# Mutating a nanobody against ribonuclease VapC

Target, bacterial ribonuclease VapC: MIHLDTSFLIGALARGSPEDRKLREWLGASEHLGMSAIAWAEFLCGPIDKSVLKLATGIIRRRSSFAEEQAIIAARLFNESGRQRGTFVDCMIAATALSEGALIATSNVSDFRRFEPFGLKMAPC

Starting nanobody: QLQLVESGGGLVQAGGSMRLSCAASRNVFSYVVGWHRQAPGKQRELVAKILITSTNYADSVKGRFTISRDNTKNTVYLQMNSLKVEDTAVYYCAARRYLRSRYYWGQGTQVTVSS

Predicted starting complex, target first:
């Protein structure tokens, strides 16, 4: 299972981007693709064409809920990674991936590396 | 970290044109990328921004300036036409992750419009 963060999914909309090529590779290999409901909500807030939204909805078959289990993990990540202002959304996304044993795919690798000491694993880029 | 490098500034006569470039150290398609400017003694102001294909412009430049991007070069452009002396400023490229508040700033490039 690979969870895409919002940056990766948006990046994949650019034809020929590294994200586009990697996403196509995973689809061709029948990888299981998911997204936190938090990251999905970020995506839905963007200026996304209706046809692109329909395509993305079909590709991202799992949109994982954020409930109390994820909230506890997200709070731990925030408190133990320095309580850095403006990072809580990434904590919620990482917590959702952790709760499902998923890898994270992101265009903002440095922002998510802070969670590796807590068991978060990056998808190969 | 994301690094932004502006180029293309200089001296131009009023009525002239100039194109600024902002080279990003990585893919910024998922970022809100904008051009800001700061004239002497004034506050820095947003000039134009782009997210995906959505663009917005300050009223003072609408119809004269165009923001665009080349995703194969990780570069965002500001095409400035019909330049006025009032457009004289240091122009900064800025980027932030969509729906986030932290800005990454370039060092700026001077644009001087002479009459």
């Amino acid at each position: 299972m690979i969870h895409l963060d919002t940056s990766f999914l948006i990046g994949a909309l650019a034809r020929g981007s590294p994200e586009d090529r990697k996403l196509r590779e995973w689809l061709g290999a029948s990888e299981h693709l998911g997204m936190s409901a938090i990251a999905w909500a970020e995506f839905l807030c963007g200026p996304i064409d209706k046809s692109v939204l329909k395509l993305a909805t079909g590709i991202i078959r799992r949109r994982s809920s954020f409930a109390e289990e994820q909230a506890i993990i997200a709070a731990r990540l925030f408190n133990e990674s320095g309580r850095q202002r403006g990072t809580f959304v990434d904590c919620m996304i990482a917590a959702t991936a952790l709760s499902e044993g998923a890898l994270i795919a992101t265009s903002n690798v440095s922002d998510f590396r802070r969670f590796e000491p807590f068991g978060l694993k990056m998808a190969p880029c | 970290q994301l690094q932004l490098v502006e180029s293309g500034g200089g001296l131009v006569q009023a009525g002239g044109s100039m194109r600024l470039s902002c080279a990003a150290s990585r893919n910024v398609f998922s970022y809100v990328v904008g051009w800001h400017r700061q004239a002497p003694g004034k506050q820095r102001e947003l000039v134009a921004k782009i997210l995906i294909t959505s663009t917005n412009y300050a009223d003072s430049v609408k119809g004269r300036f165009t923001i665009s991007r080349d995703n194969t070069k990780n570069t965002v452009y500001l095409q400035m036409n019909s330049l006025k002396v009032e457009d004289t400023a240091v122009y900064y490229c800025a980027a932030r992750r969509y729906l986030r508040s932290r800005y990454y700033w370039g060092q700026g490039t001077q644009v001087t419009v002479s009459s």

All structures and binding outcomes here were predicted by computation, and none was measured in an assay.

## p.Arg97Asp

Binder Arg97 (numbered sequentially along the chain), in CDR3, formed salt bridges with target Asp90 and Asp111 and touched Asn108. Our calculations indicated that aspartate here strongly disfavored complex formation, so the starting design remained the template. The variant could not be placed reliably on the target, probably because reversing the charge turned attraction to those aspartates into repulsion.

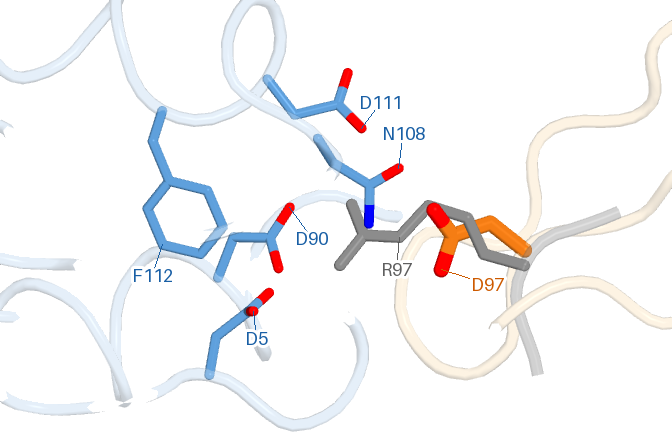
The p.Arg97Asp variant laid onto the template's pose, with the old side chain gray, the new one orange and target residues, including Asp90, Asn108 and Asp111, blue. Here and below, any dashes link polar atoms that lie close in one sampled model; some don't hold up in repeat predictions, and the text doesn't count them.

## p.Thr53Arg

Binder Thr53, in CDR2, had no stable contact with the target. Scoring the mutation suggested essentially unchanged predicted binding, and it was not kept. Arginine found no lasting partner either, which may explain the indifference. Elsewhere, binder Arg26 lost its hydrogen bond to the backbone of target Ser107.

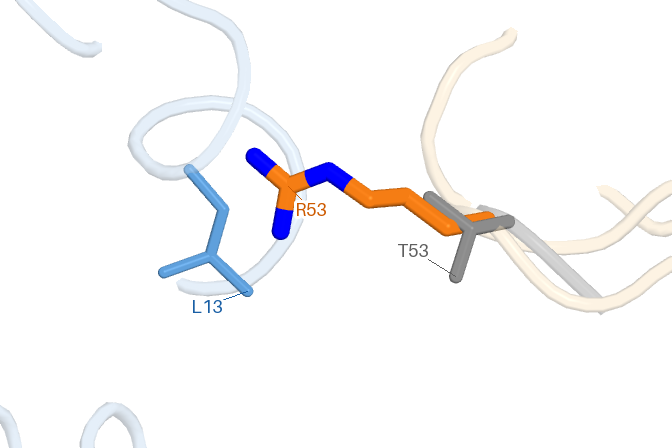
p.Thr53Arg, shown with target Leu13.

## p.Ser54Glu

Binder Ser54, also in CDR2, rested against Pro47 in a target loop. The glutamate variant's predicted grip was tighter than before, and it became the template. Glu54 touched the same proline and gained no salt bridge, so the contacts did not explain the improvement.

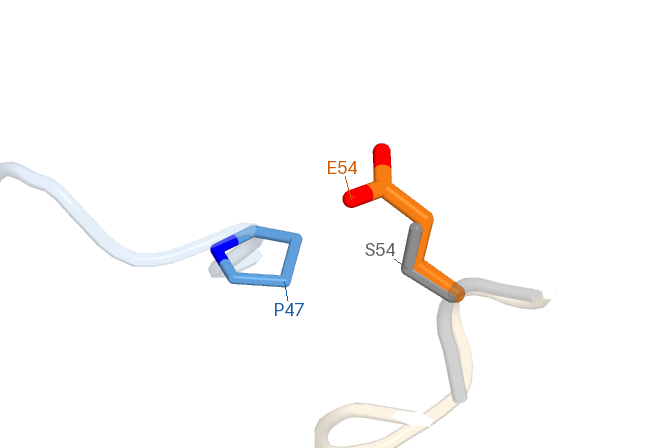
p.Ser54Glu beside target Pro47.

## p.Leu51Phe/p.Thr53Arg/p.Tyr98Phe

In the binder's CDR2, Leu51 touched target Pro47, while Thr53 had no regular partner. In CDR3, Tyr98 lay against target Cys45 and Gly46 and hydrogen-bonded to the Cys45 backbone. The predicted call on this combination was enhanced binding, and all three mutations entered the template.

Phe51 reached target Ile10 as well as Pro47, and Phe98 kept the ring's contacts without the hydrogen bond. Arg53 made no stable contact in this model, and binder framework residue Asn71 lost touch with target Ala14. Fuller coverage of nonpolar surface may have helped, but no single mutation could be credited.

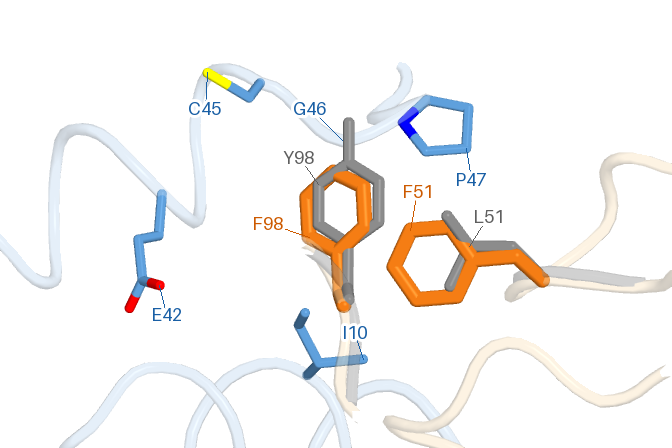
p.Leu51Phe and p.Tyr98Phe with target Ile10, Cys45, Gly46 and Pro47.

## p.Asn27Asp

Binder Asn27, in CDR1, hydrogen-bonded to target Glu19. Our calculations indicated that aspartate was roughly neutral toward complex formation, and the template kept asparagine. Asp27 put a negative charge near Glu19 in place of the hydrogen bond, so the lack of a clear penalty suggested that this pairing contributed little.

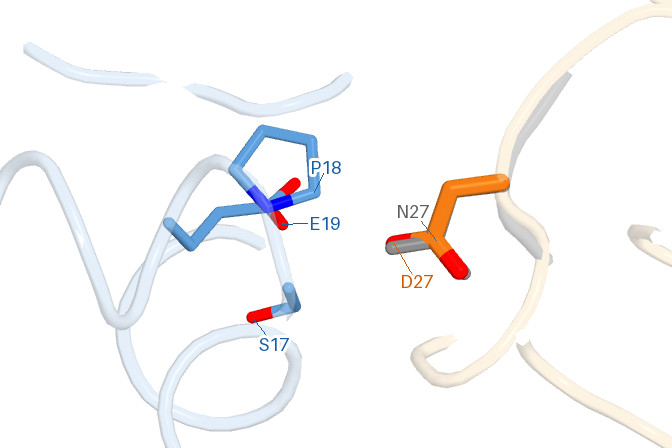
p.Asn27Asp near target Ser17, Pro18 and Glu19.

## p.Phe29Met

Binder Phe29, in CDR1, sat against the helical target residues Ile10, Leu13 and Ala14. Scoring methionine suggested better predicted binding, and the mutation was carried forward.

Met29 kept those contacts and added target Gly11. Binder Asn27 gained a hydrogen bond to the Gly11 backbone and settled against target Glu19, while binder Asn71 regained target Ala14. A flexible nonpolar chain probably followed the helix surface better than a rigid ring, letting its neighbors approach too.

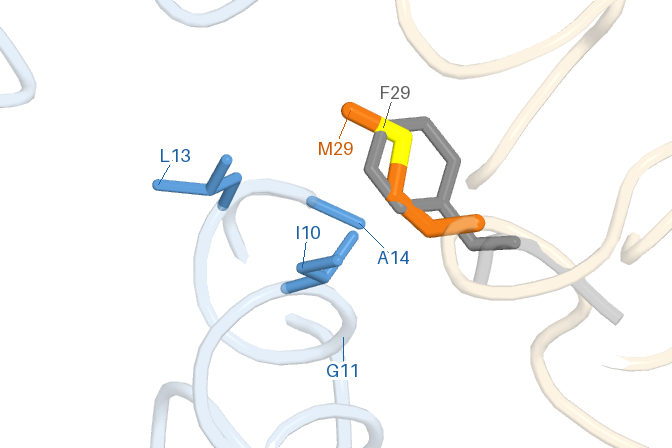
p.Phe29Met against target Ile10, Gly11, Leu13 and Ala14.

## p.Phe98His

Binder Phe98 covered target Cys45 and Gly46. With histidine, the modelled grip was looser than before, and the template stood. His98 hydrogen-bonded to the backbone of target Glu42 and still touched Cys45, but lost Gly46. The new bond apparently did not make up for a smaller, more polar ring.

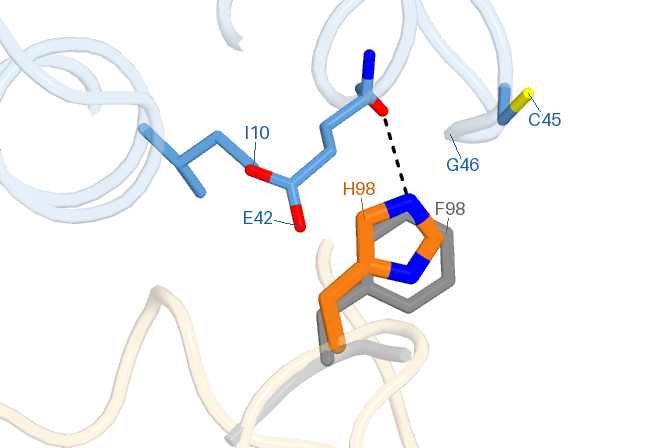
p.Phe98His with target Glu42, Cys45 and Gly46.

## p.Met29Trp/p.Arg97His/p.Leu99His

Binder Met29 lay along the target helix bearing Ile10, Arg97 paired with target Asp90 and Asp111, and Leu99 in CDR3 touched target Glu42 and Cys45. The prediction for this variant was sharply reduced binding, and it was dropped. No dependable arrangement of the complex emerged. Losing arginine's charge was a plausible cause, given p.Arg97Asp, but the bulky tryptophan or His99 could also have contributed.

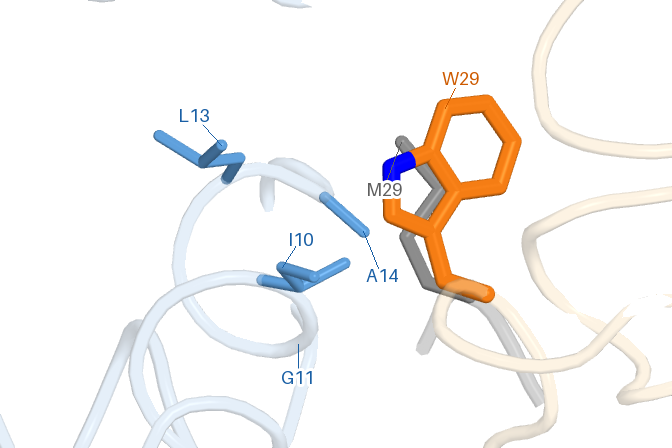
p.Met29Trp with target Ile10, Gly11, Leu13 and Ala14.

## p.Ile52Phe

Binder Ile52, in CDR2, contacted target Ile10 and Pro47. Our calculations indicated that phenylalanine disfavored complex formation, so isoleucine stayed. Phe52 kept Pro47 and reached target Leu13 and Ile48, but left Ile10, and binder Met29 lost target Gly11. The larger side chain seemed to gain its new neighbors at the expense of the existing fit.

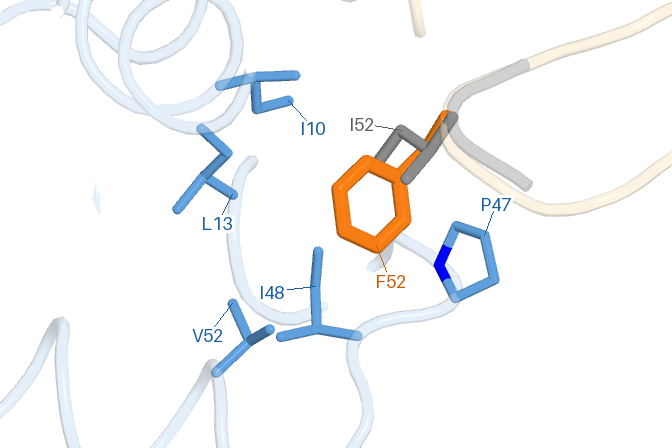
p.Ile52Phe among target Ile10, Leu13, Pro47 and Ile48.

## p.Leu99Phe

Binder Leu99 leaned on Glu42 and Cys45 in a target helix. Scoring phenylalanine suggested poorer predicted binding, and it was set aside. Phe99 touched the same residues, while binder Asn27 stopped resting against target Glu19. The contacts offered little explanation, though a flat ring may have fitted less well than a branched chain.

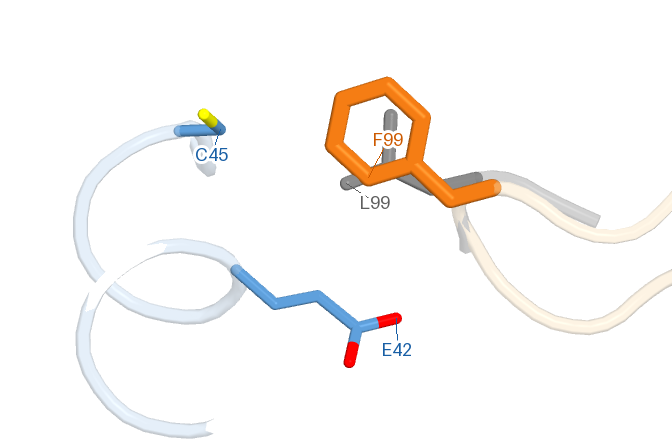
p.Leu99Phe beside target Glu42 and Cys45.

## p.Ser30Tyr

Binder Ser30, in CDR1, was tucked against target Ser7 and Ile10. The tyrosine variant's computed grip was far looser than before, and serine was retained.

Tyr30 touched target Ile10, Phe43, Gly46 and Ile48 and hydrogen-bonded to the Phe43 and Gly46 backbones. The binder shifted, however: its Arg97 gained a salt bridge to target Asp5, while its Asn27 lost target Gly11 and Glu19. There was probably no room for a ring in the original arrangement. New contacts can accompany a poorer overall fit.

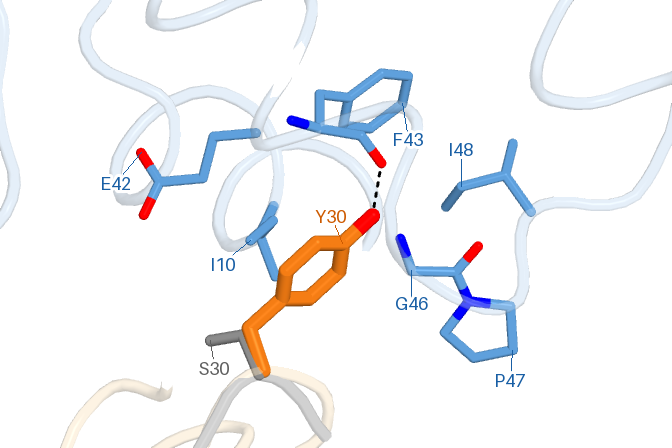
p.Ser30Tyr, with the template laid onto the new pose, among target Ile10, Phe43, Gly46 and Ile48.

## p.Met29Phe/p.Ile52Leu/p.Arg53Ser

Binder Met29 touched target Ile10, Gly11, Leu13 and Ala14, and Ile52 spanned target Ile10 and Pro47. Binder Arg53, unpaired when introduced, formed a salt bridge with target Asp49 in this template. The predicted call was reduced binding, and none of these mutations was kept.

Phe29 lost target Gly11, Leu52 lost target Ile10, and Ser53 only grazed target Pro47, with the salt bridge gone. Any of these losses could have mattered.

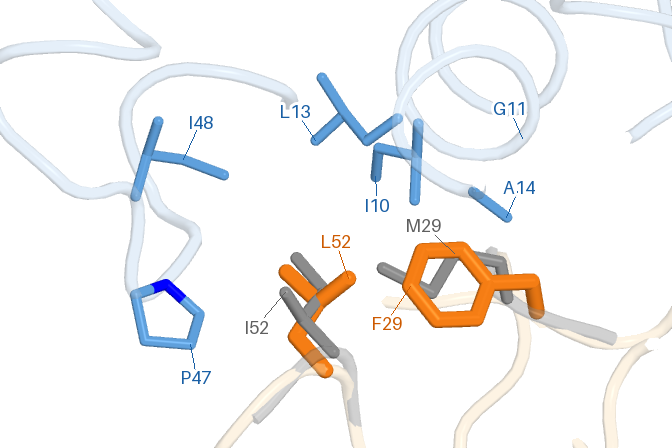
p.Met29Phe and p.Ile52Leu with target Ile10, Gly11, Leu13, Ala14 and Pro47.

## p.Phe98Lys

The ring of binder Phe98 lay over target Cys45 and Gly46. Our calculations indicated that lysine strongly disfavored complex formation, leaving the template unchanged. Lys98 merely brushed Cys45, and binder Phe51 traded target Ile10 for Gly46. Glycine leaves its backbone accessible to a flat ring, and a flexible, charged chain was probably a poor substitute.

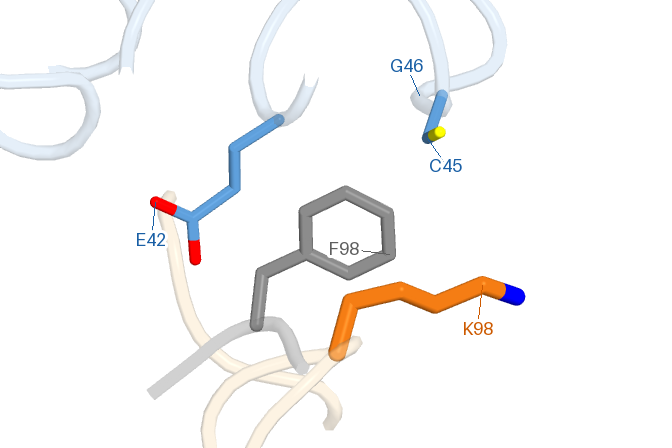
p.Phe98Lys near target Glu42, Cys45 and Gly46.

## p.Leu99His

Binder Leu99 contacted target Glu42 and Cys45. Scoring histidine on its own suggested poorer predicted binding, so leucine stayed. His99 kept both partners, leaving the cause unclear. Since polar and nonpolar rings had both fared worse, leucine's shape may have been what counted.

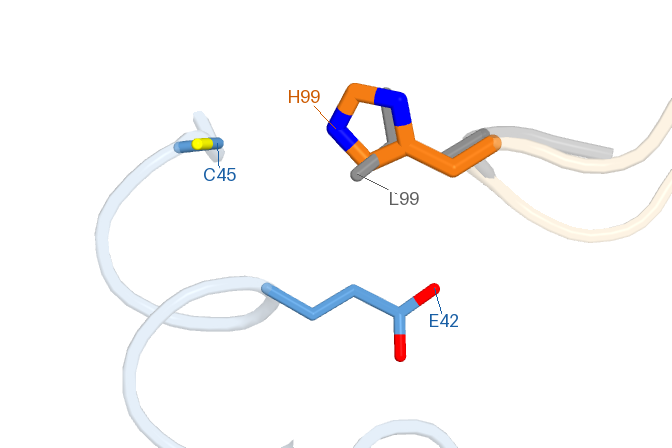
p.Leu99His beside target Glu42 and Cys45.

## p.Ser30Asn/p.Glu54Asn/p.Arg100Lys

Binder Ser30 touched target Ser7 and Ile10, and Glu54 touched target Pro47. In CDR3, Arg100 formed salt bridges with target Glu42 and Asp90 and lay against Val89. This variant's predicted grip was much looser than before, and it was discarded.

Its position on the target was too uncertain to assign contacts. Lysine keeps the charge but lacks arginine's broad guanidinium group, which may have been needed to span the acids. Crowding at binder position 30 or the loss of Glu54 could also have been responsible.

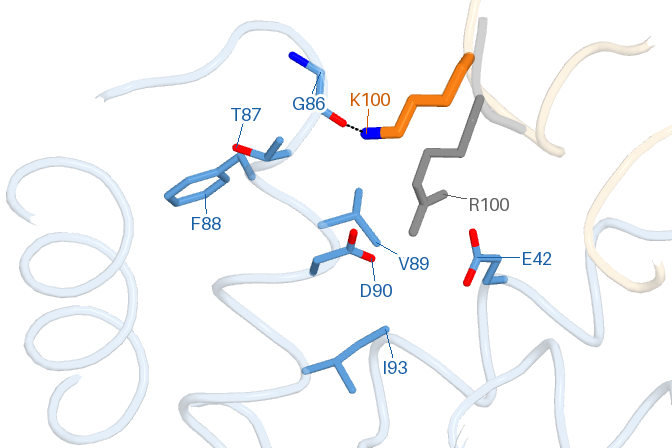
p.Arg100Lys with target Glu42, Val89 and Asp90.

## p.Phe51Glu

Binder Phe51 bridged target Ile10 and Pro47. The prediction for glutamate was greatly reduced binding, and phenylalanine remained. Glu51 held only Pro47, and new contacts elsewhere, such as binder Ile52 with target Ile48, did not compensate. Placing a carboxylate on nonpolar surface was probably costly, even though glutamate had been favored at nearby binder position 54.

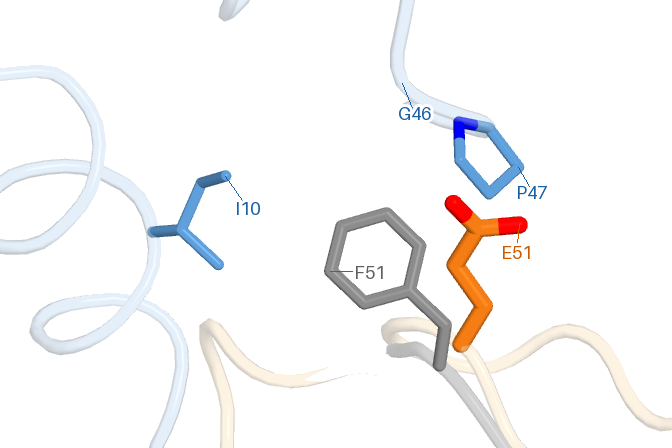
p.Phe51Glu with target Ile10, Gly46 and Pro47.

## p.Phe51Leu/p.Ile52Leu/p.Phe98Arg

Binder Phe51 and Ile52 each touched target Ile10 and Pro47, while Phe98 covered target Cys45 and Gly46. Our calculations indicated that the combination strongly disfavored complex formation, and it was not adopted.

Both leucines kept Pro47 but missed Ile10. Arg98 touched Cys45 and hydrogen-bonded to its backbone, but lost Gly46. Thinner nonpolar coverage was a likely cause, although the mutations' shares could not be separated.

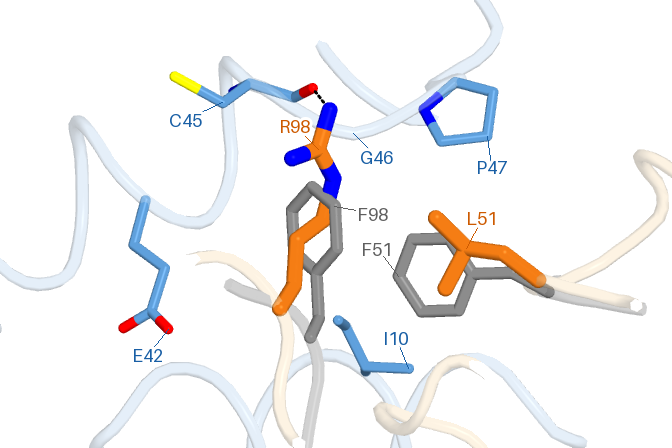
p.Phe51Leu and p.Phe98Arg with target Ile10, Cys45, Gly46 and Pro47.

## p.Phe98Asn

Binder Phe98 rested on target Cys45 and Gly46. Scoring asparagine suggested far poorer predicted binding, and the template was retained. The variant found no reliable placement. As with the other replacements of Phe98, losing the broad aromatic face was the likely problem.

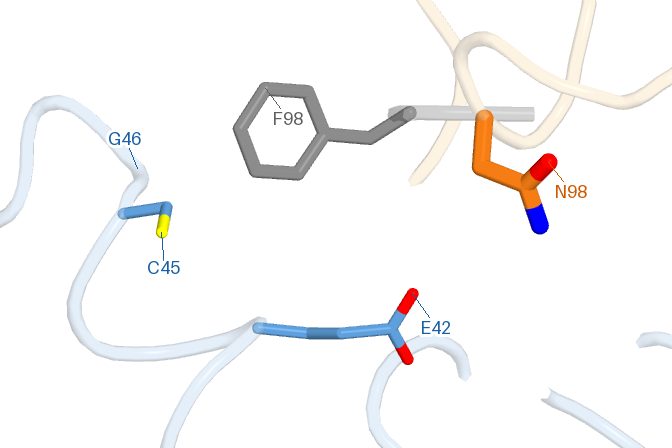
The p.Phe98Asn variant laid onto the template's pose, with target Glu42, Cys45 and Gly46.

## The resulting design

The best design overall carried p.Phe29Met/p.Leu51Phe/p.Thr53Arg/p.Ser54Glu/p.Tyr98Phe. It was predicted to bind far better than the starting nanobody, and its interface was modelled with confidence.

Final sequence: QLQLVESGGGLVQAGGSMRLSCAASRNVMSYVVGWHRQAPGKQRELVAKIFIRETNYADSVKGRFTISRDNTKNTVYLQMNSLKVEDTAVYYCAARRFLRSRYYWGQGTQVTVSS

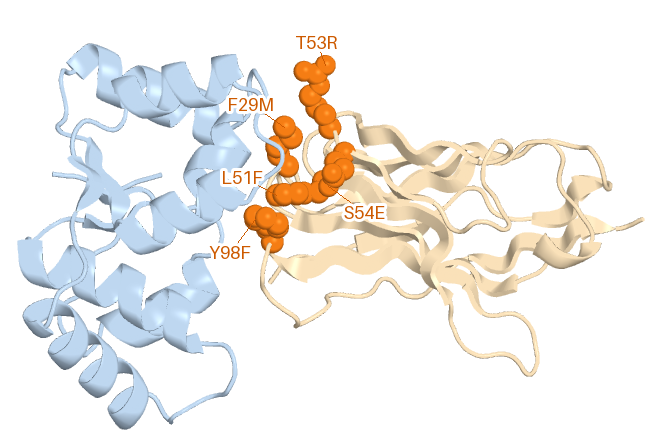
The whole final complex, with the target pale blue, the binder pale orange and the side chains that differ from the start as orange spheres.

## What VapC wants from a binder

The predictions favored closely fitted nonpolar side chains over the target's Ile10 helix and its Cys45 to Pro47 stretch. On the binder, that meant flexible methionine at 29, phenylalanine at 51, isoleucine at 52, a six-membered aromatic ring at 98 and leucine at 99, with a small serine at 30.

They also favored keeping binder Arg97 and Arg100 opposite the acidic patch of target Glu42, Asp90 and Asp111, although only Arg97 was mutated alone. Binder Glu54 helped for reasons the contacts did not reveal. Binder Arg53 could pair with target Asp49, but showed no benefit when tried by itself.

The changes they disfavored in the binder were negative charge at 51 or 97, rings at 30, 52 or 99, and smaller polar or charged residues at 98. Added hydrogen bonds did not rescue variants that gave up nonpolar coverage or shifted the binder.